# Mutating an antibody against a MarR family regulator

Target, a MarR family winged helix-turn-helix transcriptional regulator from an unclassified Mesorhizobium (possibly one domain of it): MPSLDENPLKKPPLIGALLRVPAMAIHRRLIRELKASGFDDLTPPHMAVIQYPGPDGMRPSALAERAAMSKQAMNQLLKTLEGMGYITRGGASGDAGGTVVSFTDRGRAAYQKMADILLDIEREWAEELGPKRFRELKALLGDLWDTPLVR

Starting antibody Fv: VH: EVQLVESGGDLVKPGGSLKLSCAASGFIFRYYAMSWVRQTPDKRLEWVATITGVDEITYYPDTVKGRFTISRDNAKNTLYLQMSSLKSEDTAMYYCTREGGTILNPLYYFAYWGQGTSVTVSS VL: NIMMTQSPSSLAVSAGEKVTMNCKSSQSLLRNPFGDNDLAWYQQKPGQSPKLLIYWASSQASGVPDRFTGSGSGTDFTLTISSVQTEDLAVYYCHQFRRRSASTFGGGTKLEIK

In silico complex, binder last:
């Protein structure tokens, strides 16, 4: 193993760790600040699900796909979130049928708080890295976002 | 209920200027990208400009770049389109639109449309 | 630039009939291998502004009747109305939103009821 002639931990992390560690830090901060704002019943699985419904709502099958979980696991989480008063599951699709997941007033408030926390994080990271360098980082990630390489 | 109400459409001469406004309500304005889409007399739809929410990054097609400026006032929940050097091919109904996604889940389709405001460029 | 081509440009059918209209893009609109495509369909009834019907090629917007279905992937997309109603008289537009900076629409399909 050629990397053993130097301490392997001296080498820069691979891109996977460079992305994962900051993403985990964002996630821990969301949990902490949501709890401090009165959303202390939300757990990490709940927060992963809450990020995906848009203002028009989303079907449970679409949520399961976006969250990379089985339909059964997603239905259990949605049942819990509904019981906690964050979402409703109704026939908002008119005569099309099919259940649509939408936010309650409490769900919208949690979503709004998450958005505010994330904006605060971006401002802080821009301060730490420099605004120009942070914009460049976001631009590079946005370029990947639009490719099939990350799909 | 999301509502978008455009105003400021008028008859103007070629080379003239006009400023369109769009009053938004029923959602947290700064969280959404907003766009202008126009419909020409032949009923074709053409995207004109987009501005992102908080960071206010702007996008234009080549057909209007340098002549049109999209802007927003997040305190007043108002979107603007400043048009200058107007040409006869800018004659259209101008629609204010809101994207389907937010800063947490950006989706670039146009989920809500206003009623439109009519712009006619003619001598 | 991604060109969007709709066909037919117009058609007329009797109420209750099945209608199919097509949209073709010059480049793939597939965003991920799980089937998300950056394509939307809009309905514009006479005298009204456009209204979102379908996003991600096949997902119905809120309040859209189930007779409207979107299908297709990649470069070829279809809007189907399973049993046309008289209120479905409209022009239907497809729209690609692959990138925020290069959004384009098809030329429209006008649906008339005999």
């Amino acid at each position: 193993m050629p990397s053993l002639d130097e301490n392997p931990l001296k080498k820069p992390p691979l891109i996977g760790a460079l992305l994962r560690v900051p993403a985990m830090a964002i996630h821990r901060r969301l949990i902490r600040e949501l709890k401090a704002s009165g959303f202390d019943d939300l757990t990490p699985p709940h927060m992963a699900v809450i990020q995906y419904p848009g203002p028009d709502g989303m079907r449970p099958s679409a949520l399961a796909e976006r969250a990379a979980m089985s339909k059964q696991a997603m239905n259990q989480l949605l049942k819990t979130l509904e019981g906690m008063g964050y979402i409703t599951r109704g026939g908002a699709s008119g005569d099309a049928g099919g259940t649509v997941v939408s936010f309650t007033d409490r769900g919208r408030a949690a979503y709004q708080k998450m958005a505010d926390i994330l904006l605060d994080i971006e401002r802080e990271w821009a301060e730490e890295l420099g605004p120009k360098r942070f914009r460049e980082l976001k631009a590079l990630l946005g370029d990947l976002w639009d490719t099939p390489l990350v799909r | 209920e999301v509502q978008l109400v455009e105003s400021g459409g008028d008859l103007v001469k070629p080379g003239g200027s006009l400023k369109l406004s769009c009053a938004a309500s029923g959602f947290i304005f700064r969280y959404y990208a907003m766009s202008w889409v126009r419909q020409t007399p032949d009923k074709r739809l053409e995207w004109v400009a987009t501005i992102t929410g908080v960071d206010e990054i702007t996008y234009y097609p080549d057909t209007v770049k340098g002549r049109f400026t999209i802007s927003r006032d997040n305190a007043k929940n108002t979107l603007y389109l400043q048009m200058s050097s107007l040409k006869s091919e800018d004659t259209a109904m101008y629609y204010c639109t809101r994207e389907g996604g937010t800063i947490l889940n950006p989706l670039y389709y146009f989920a809500y449309w206003g009623q439109g405001t009519s712009v006619t460029v003619s001598s | 630039n991604i060109m969007m081509t709709q066909s037919p440009s117009s058609l007329a059918v009797s109420a209750g009939e099945k209608v199919t209209m097509n949209c073709k893009s010059s480049q793939s609109l597939l965003r991920n291998p799980f089937g998300d495509n950056d394509l939307a369909w809009y309905q514009q009834k006479p005298g009204q502004s456009p209204k979102l019907l379908i996003y991600w090629a096949s997902s119905q917007a809120s309040g859209v009747p189930d007779r409207f279905t979107g299908s297709g992937s990649g470069t070829d997309f279809t809007l189907t109305i399973s049993s046309v109603q008289t209120e479905d008289l409209a022009v239907y537009y497809c729209h690609q939103f692959r990138r925020r900076s290069a959004s384009t629409f098809g030329g429209g399909t006008k649906l008339e009821i005999k």

Antibody residues are marked heavy or light and numbered sequentially along each chain; all others belong to the target. Initially, the heavy chain meets a target helix bearing Y111, Q112, A115, D116, L118 and L119, along with P55 and D56. The light chain reaches R59, D95, A96 and the terminal R151, and both chains touch R66.

All structures and outcomes here come from calculation, not experiment. Each step mutates the running best and is compared with it.

## Step 1

Q: What does heavy T102→Y + light R98→Y, in the two CDR3 loops, do?

A: It underperforms in silico. Heavy T102 hydrogen-bonds to target Y111; tyrosine packs against Y111 and P55 but loses that bond. Light 98 gives up its faint contact with D146 and P148. The small hydroxyl side chain may suit Y111 better, though either mutation could be responsible.

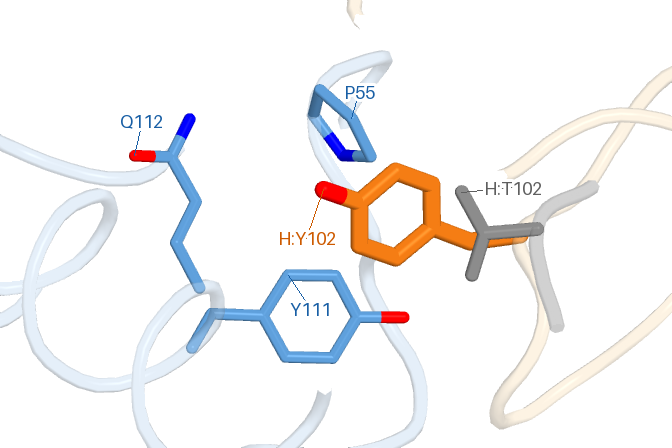
Heavy T102→Y near target P55, Y111 and Q112, with the old side chain gray, the new one orange and target residues blue. Only one of the repeated predictions is pictured each time, with dashes for its possible hydrogen bonds; some don't hold up in repeat predictions, and the text doesn't count them.

## Step 2

Q: How does heavy Y32→K + N105→L, in CDR-H1 and CDR-H3, fare?

A: Computed binding goes down. Lysine gives up the ring's packing on target P55 and only grazes D56. Leucine lies against Y52 but cannot make asparagine's hydrogen bond to R66. Either loss could matter.

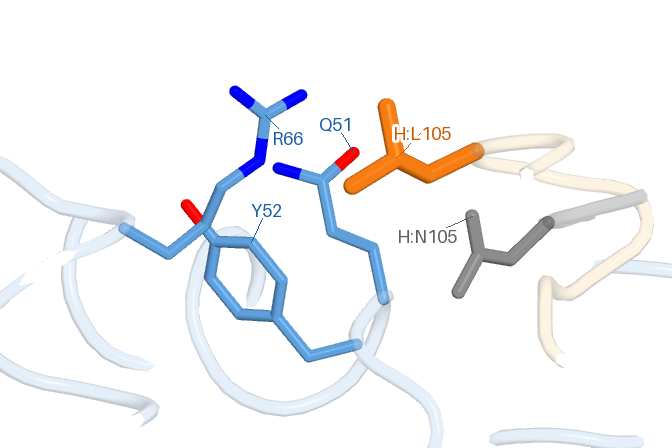
Heavy N105→L with target Q51, Y52 and R66.

## Step 3

Q: What follows from light P33→A in CDR-L1?

A: Computed binding holds steady. Proline rests against target R151, which the smaller alanine hardly reaches, so this contact seems to contribute little. The start remains the running best.

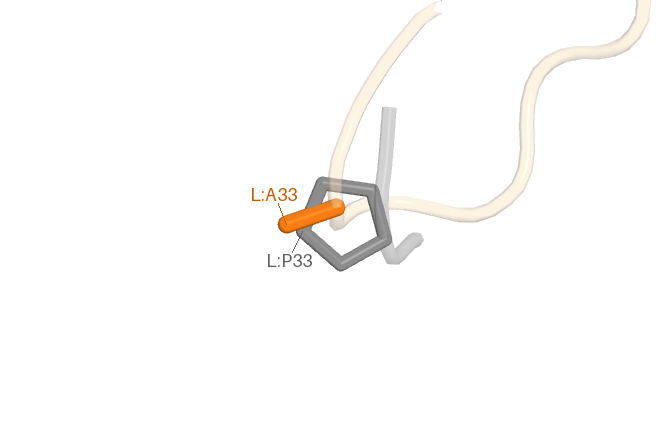
Light P33→A, with the old binder laid onto the new pose and no target residue close enough to draw.

## Step 4

Q: What about heavy Y32→I + L104→R, in CDR-H1 and CDR-H3?

A: It underperforms in silico by a wide margin, and the model cannot place the antibody reliably. Heavy L104 normally sits against target Y111, A115 and L118, a largely nonpolar patch that probably suits a long, charged arginine poorly. The tyrosine on P55 is also gone, so the cause is not isolated.

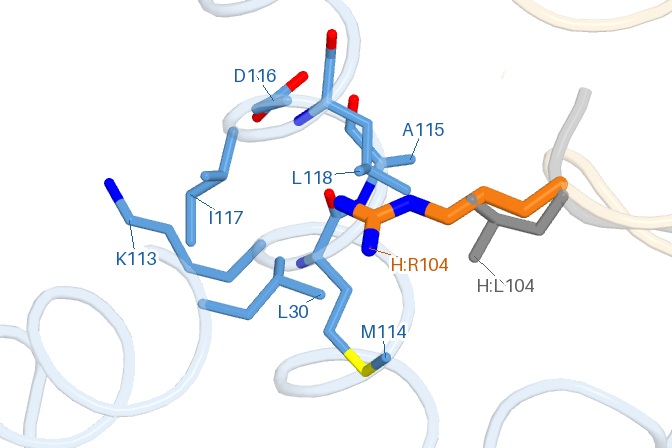
Heavy L104→R, laid onto the earlier design's pose, near target M114, A115, D116 and L118.

## Step 5

Q: Does heavy Y108→M + light R31→H, in CDR-H3 and CDR-L1, change anything?

A: The pair ties with the running best in silico. Histidine eases the like-charge pairing of light R31 with target R151 but loses most of the packing, which may offset any relief. Heavy Y108 only brushes W145 and D146, and methionine finds no lasting partner.

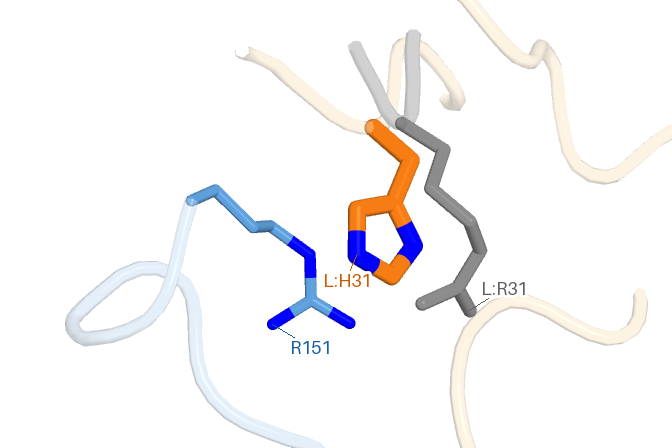
Light R31→H by target R151, with the old binder laid onto the new pose.

## Step 6

Q: How does heavy I28→L + light F34→E, in the two CDR1 loops, compare?

A: Computed binding stays level. Leucine packs on target Q112 as its isomer does, and neither residue at light 34 has a stable target contact in this pose.

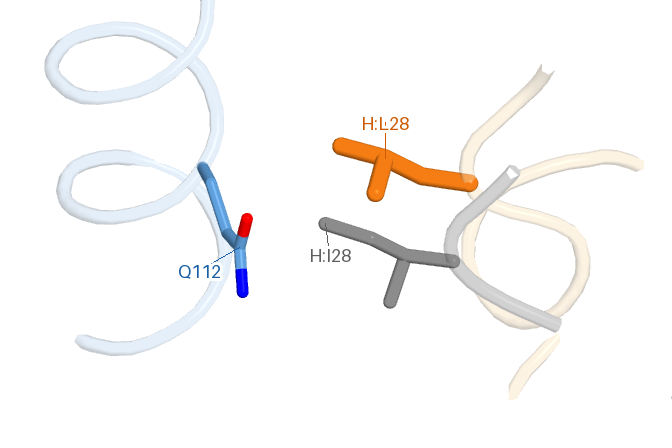
Heavy I28→L beside target Q112.

## Step 7

Q: What comes of heavy I57→L in CDR-H2?

A: There is no clear change in silico. Isoleucine has no persistent partner and leucine merely skims target R135, as expected of a conservative swap at the edge of the site.

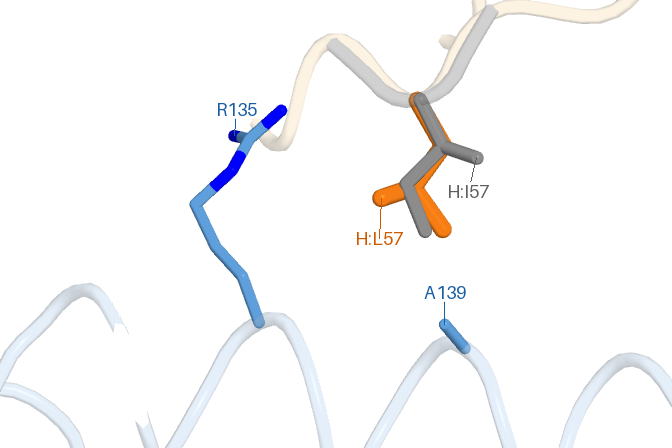
Heavy I57→L near target R135 and A139, with the old binder laid onto the new pose.

## Step 8

Q: What is the effect of light R31→Q + P33→E in CDR-L1?

A: Computed binding is about the same. Glutamine keeps the packing on target R151 without a like charge. Glutamate could in principle pair with R151, but it never settles there, and proline's contact is lost.

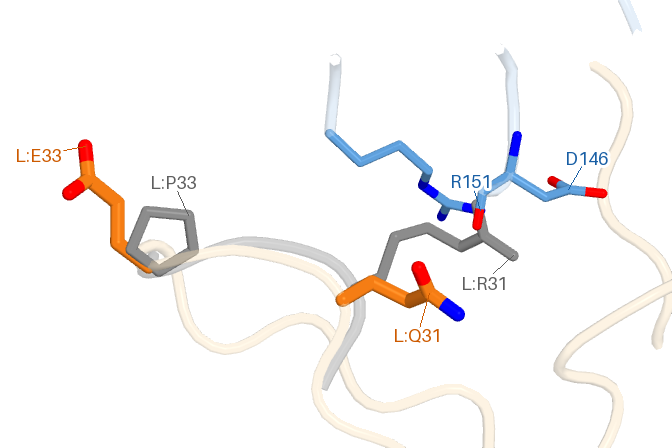
Light R31→Q + P33→E near target D146 and R151, with the old binder laid onto the new pose.

## Step 9

Q: Where does heavy Y112→H, in CDR-H3, leave the design?

A: It is on a par in silico. Tyrosine packs on and hydrogen-bonds to target D56, while the shorter histidine scarcely reaches it. That bond appears dispensable, perhaps because water can replace it.

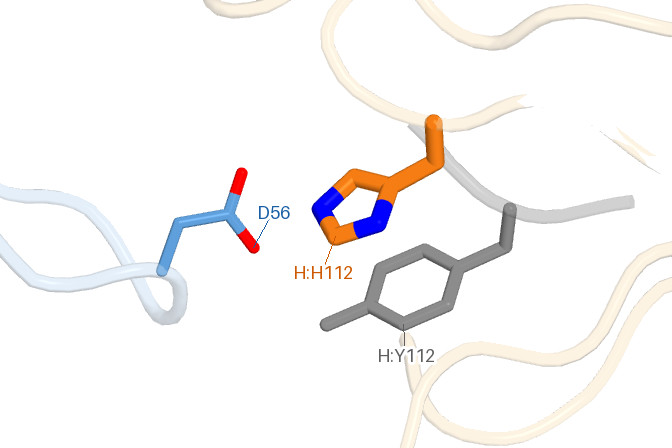
Heavy Y112→H next to target D56.

## Step 10

Q: How does light P33→I + S62→R, in CDR-L1 and CDR-L2, perform?

A: Computed binding hardly moves, so the start is still the running best. Isoleucine takes over proline's packing on target R151. Arginine lies against D56, which serine only grazes, but forms no salt bridge despite the opposite charges.

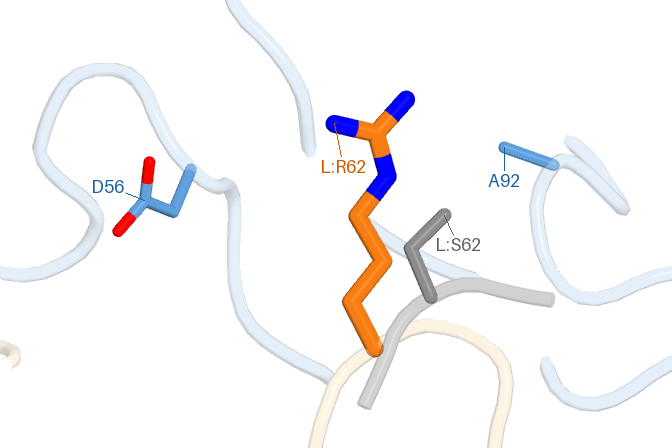
Light S62→R with target D56 and A92.

## Step 11

Q: What happens with heavy Y31→L + light N32→Y, in the two CDR1 loops?

A: It outperforms in silico and becomes the running best. Light N32 touches only target R151, whereas tyrosine spreads across D146, T147, P148 and R151, with a backbone hydrogen bond to R151. Nearby, light P33 gains W145 and V150, light F34 gains R66, and light R31 leaves R151.

Heavy L31 keeps A115 but loses tyrosine's packing on Q112 and hydrogen bond to D116. The broad ring on the target's tail is the likelier source of the gain, although neither mutation is tried alone.

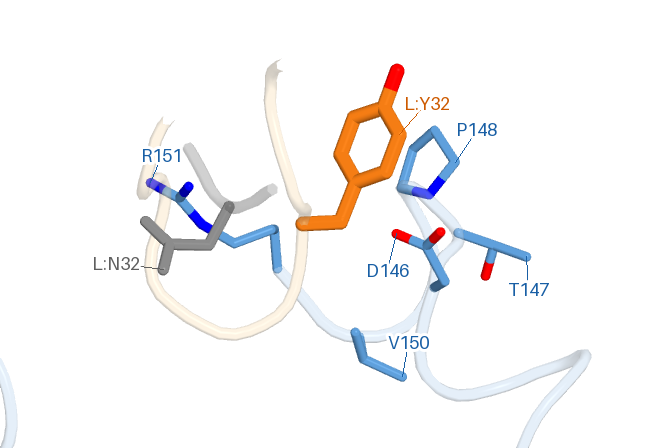
Light N32→Y with target D146, T147, P148 and R151, the old binder laid onto the new pose.

## Step 12

Q: What does light R31→S + P33→A do in CDR-L1?

A: Computed binding is essentially unchanged, and the pair is not kept. Serine, like arginine, just brushes target D146. Alanine retains proline's contact with W145 but not with V150.

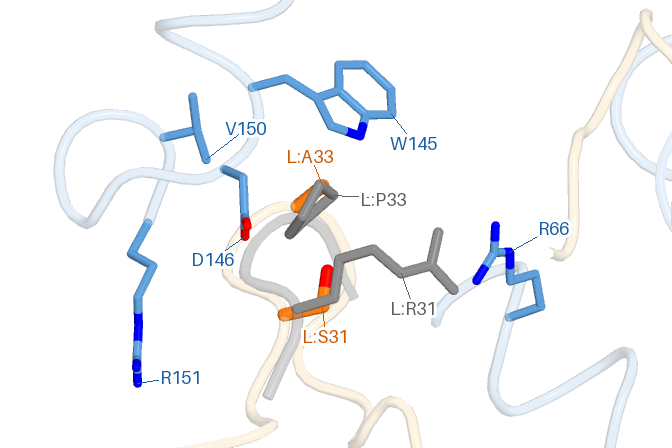
Light R31→S + P33→A near target W145, D146, V150 and R151.

## Step 13

Q: And light R31→S alone?

A: Computed binding goes up, giving a new running best. Its own faint contact with target D146 is unchanged and does not explain this. Elsewhere, light P33 trades V150 for D146, light W56 gains M58, and light V64 makes a backbone hydrogen bond to R59.

The small serine may let the chain settle differently, which the larger histidine and glutamine, tried alongside other mutations in earlier designs, may not. Step 12 differs only by light P33→A, so proline now seems to matter, perhaps by stiffening the loop.

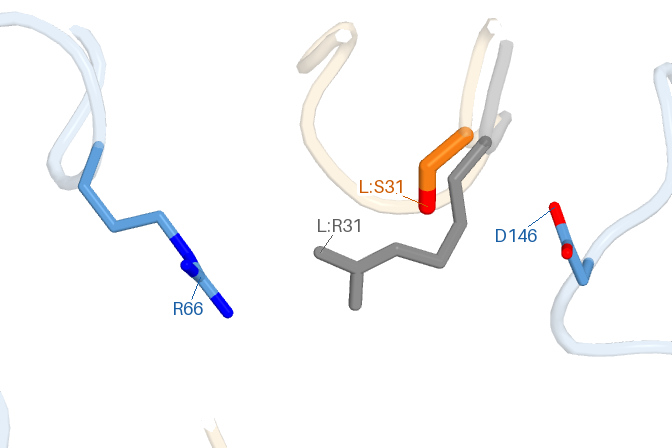
Light R31→S with target R66 and D146.

## Step 14

Q: How does heavy R30→Y + I103→V, in CDR-H1 and CDR-H3, turn out?

A: It matches the running best in silico and is not carried forward. Heavy R30 by now forms a salt bridge with target D116; tyrosine exchanges it for hydrogen bonds to Q112 and D116. Valine reaches L119, which isoleucine no longer does. Gains and losses may cancel.

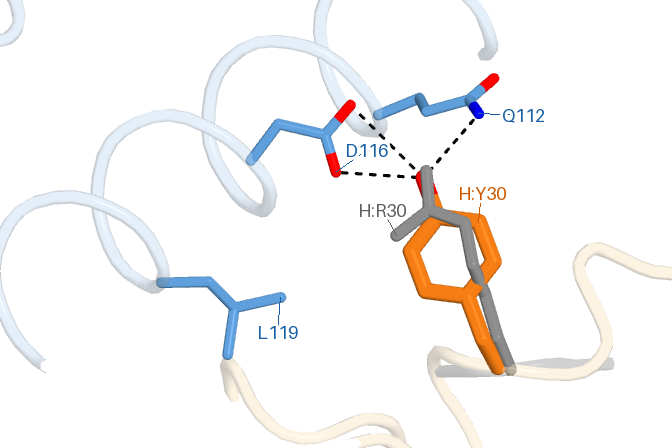
Heavy R30→Y with target Q112, D116 and L119.

## Step 15

Q: What results from heavy L107→D + light F34→H, in CDR-H3 and CDR-L1?

A: The pair outperforms in silico and is kept. Heavy L107 has only glancing contact with target M58 and R66, while aspartate forms a salt bridge with R66. Histidine retains a ring against R66 and swaps phenylalanine's W145 contact for packing and a hydrogen bond with Y52. Both suit this polar spot, and their contributions cannot be separated.

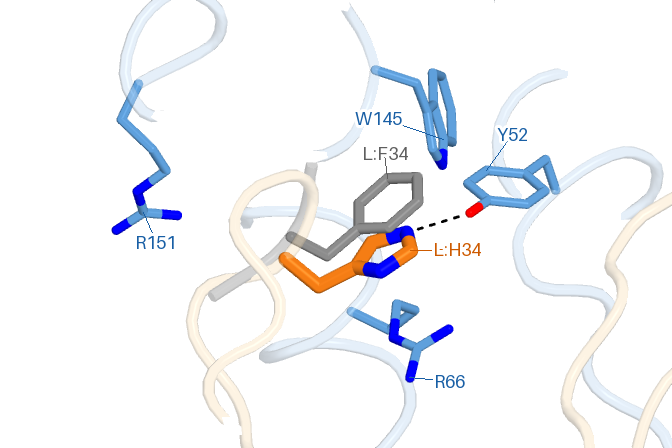
Light F34→H among target Y52, R66, W145 and R151.

## What this target wants from a binder

The best design carries heavy Y31→L + L107→D and light R31→S + N32→Y + F34→H. It far outperforms the start in silico, with a confidently modelled interface.

Final sequence: VH: EVQLVESGGDLVKPGGSLKLSCAASGFIFRLYAMSWVRQTPDKRLEWVATITGVDEITYYPDTVKGRFTISRDNAKNTLYLQMSSLKSEDTAMYYCTREGGTILNPDYYFAYWGQGTSVTVSS VL: NIMMTQSPSSLAVSAGEKVTMNCKSSQSLLSYPHGDNDLAWYQQKPGQSPKLLIYWASSQASGVPDRFTGSGSGTDFTLTISSVQTEDLAVYYCHQFRRRSASTFGGGTKLEIK

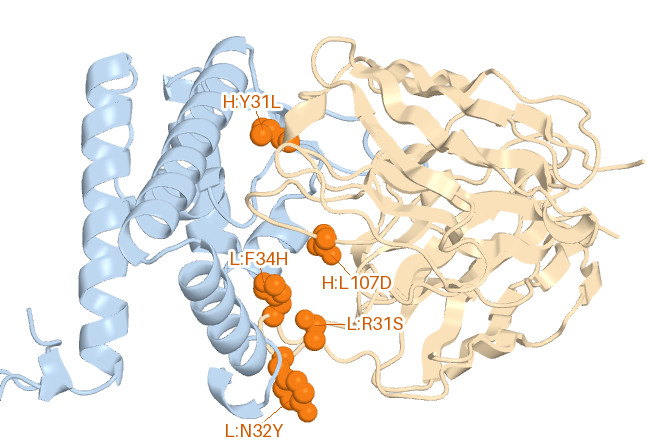
The final complex, with the target pale blue, the binder pale orange and side chains that differ from the start as orange spheres.

On the target helix, the predictions favor nonpolar side chains such as heavy L31 and L104 against Y111 and A115, with a small hydroxyl at heavy 102 bonding to Y111. Around R66, they favor acids at heavy 107 and light 36, together with light W56 and a polar ring at light 34 that also reaches Y52.

Along the W145–R151 tail, they favor a broad aromatic at light 32, flanked by a small serine at 31 and proline at 33. Light Q60, A61, V64 and D66 hold target R59 through hydrogen bonds and a salt bridge, while heavy R30 and light R98 pair with D116 and D146.

Judging from paired mutations, the predictions disfavor charge at heavy 104, bulk at heavy 102, and giving up heavy Y32 or the polar heavy N105. Conservative swaps at the rim, or opposite charges that never form a bridge, bring no predicted gain.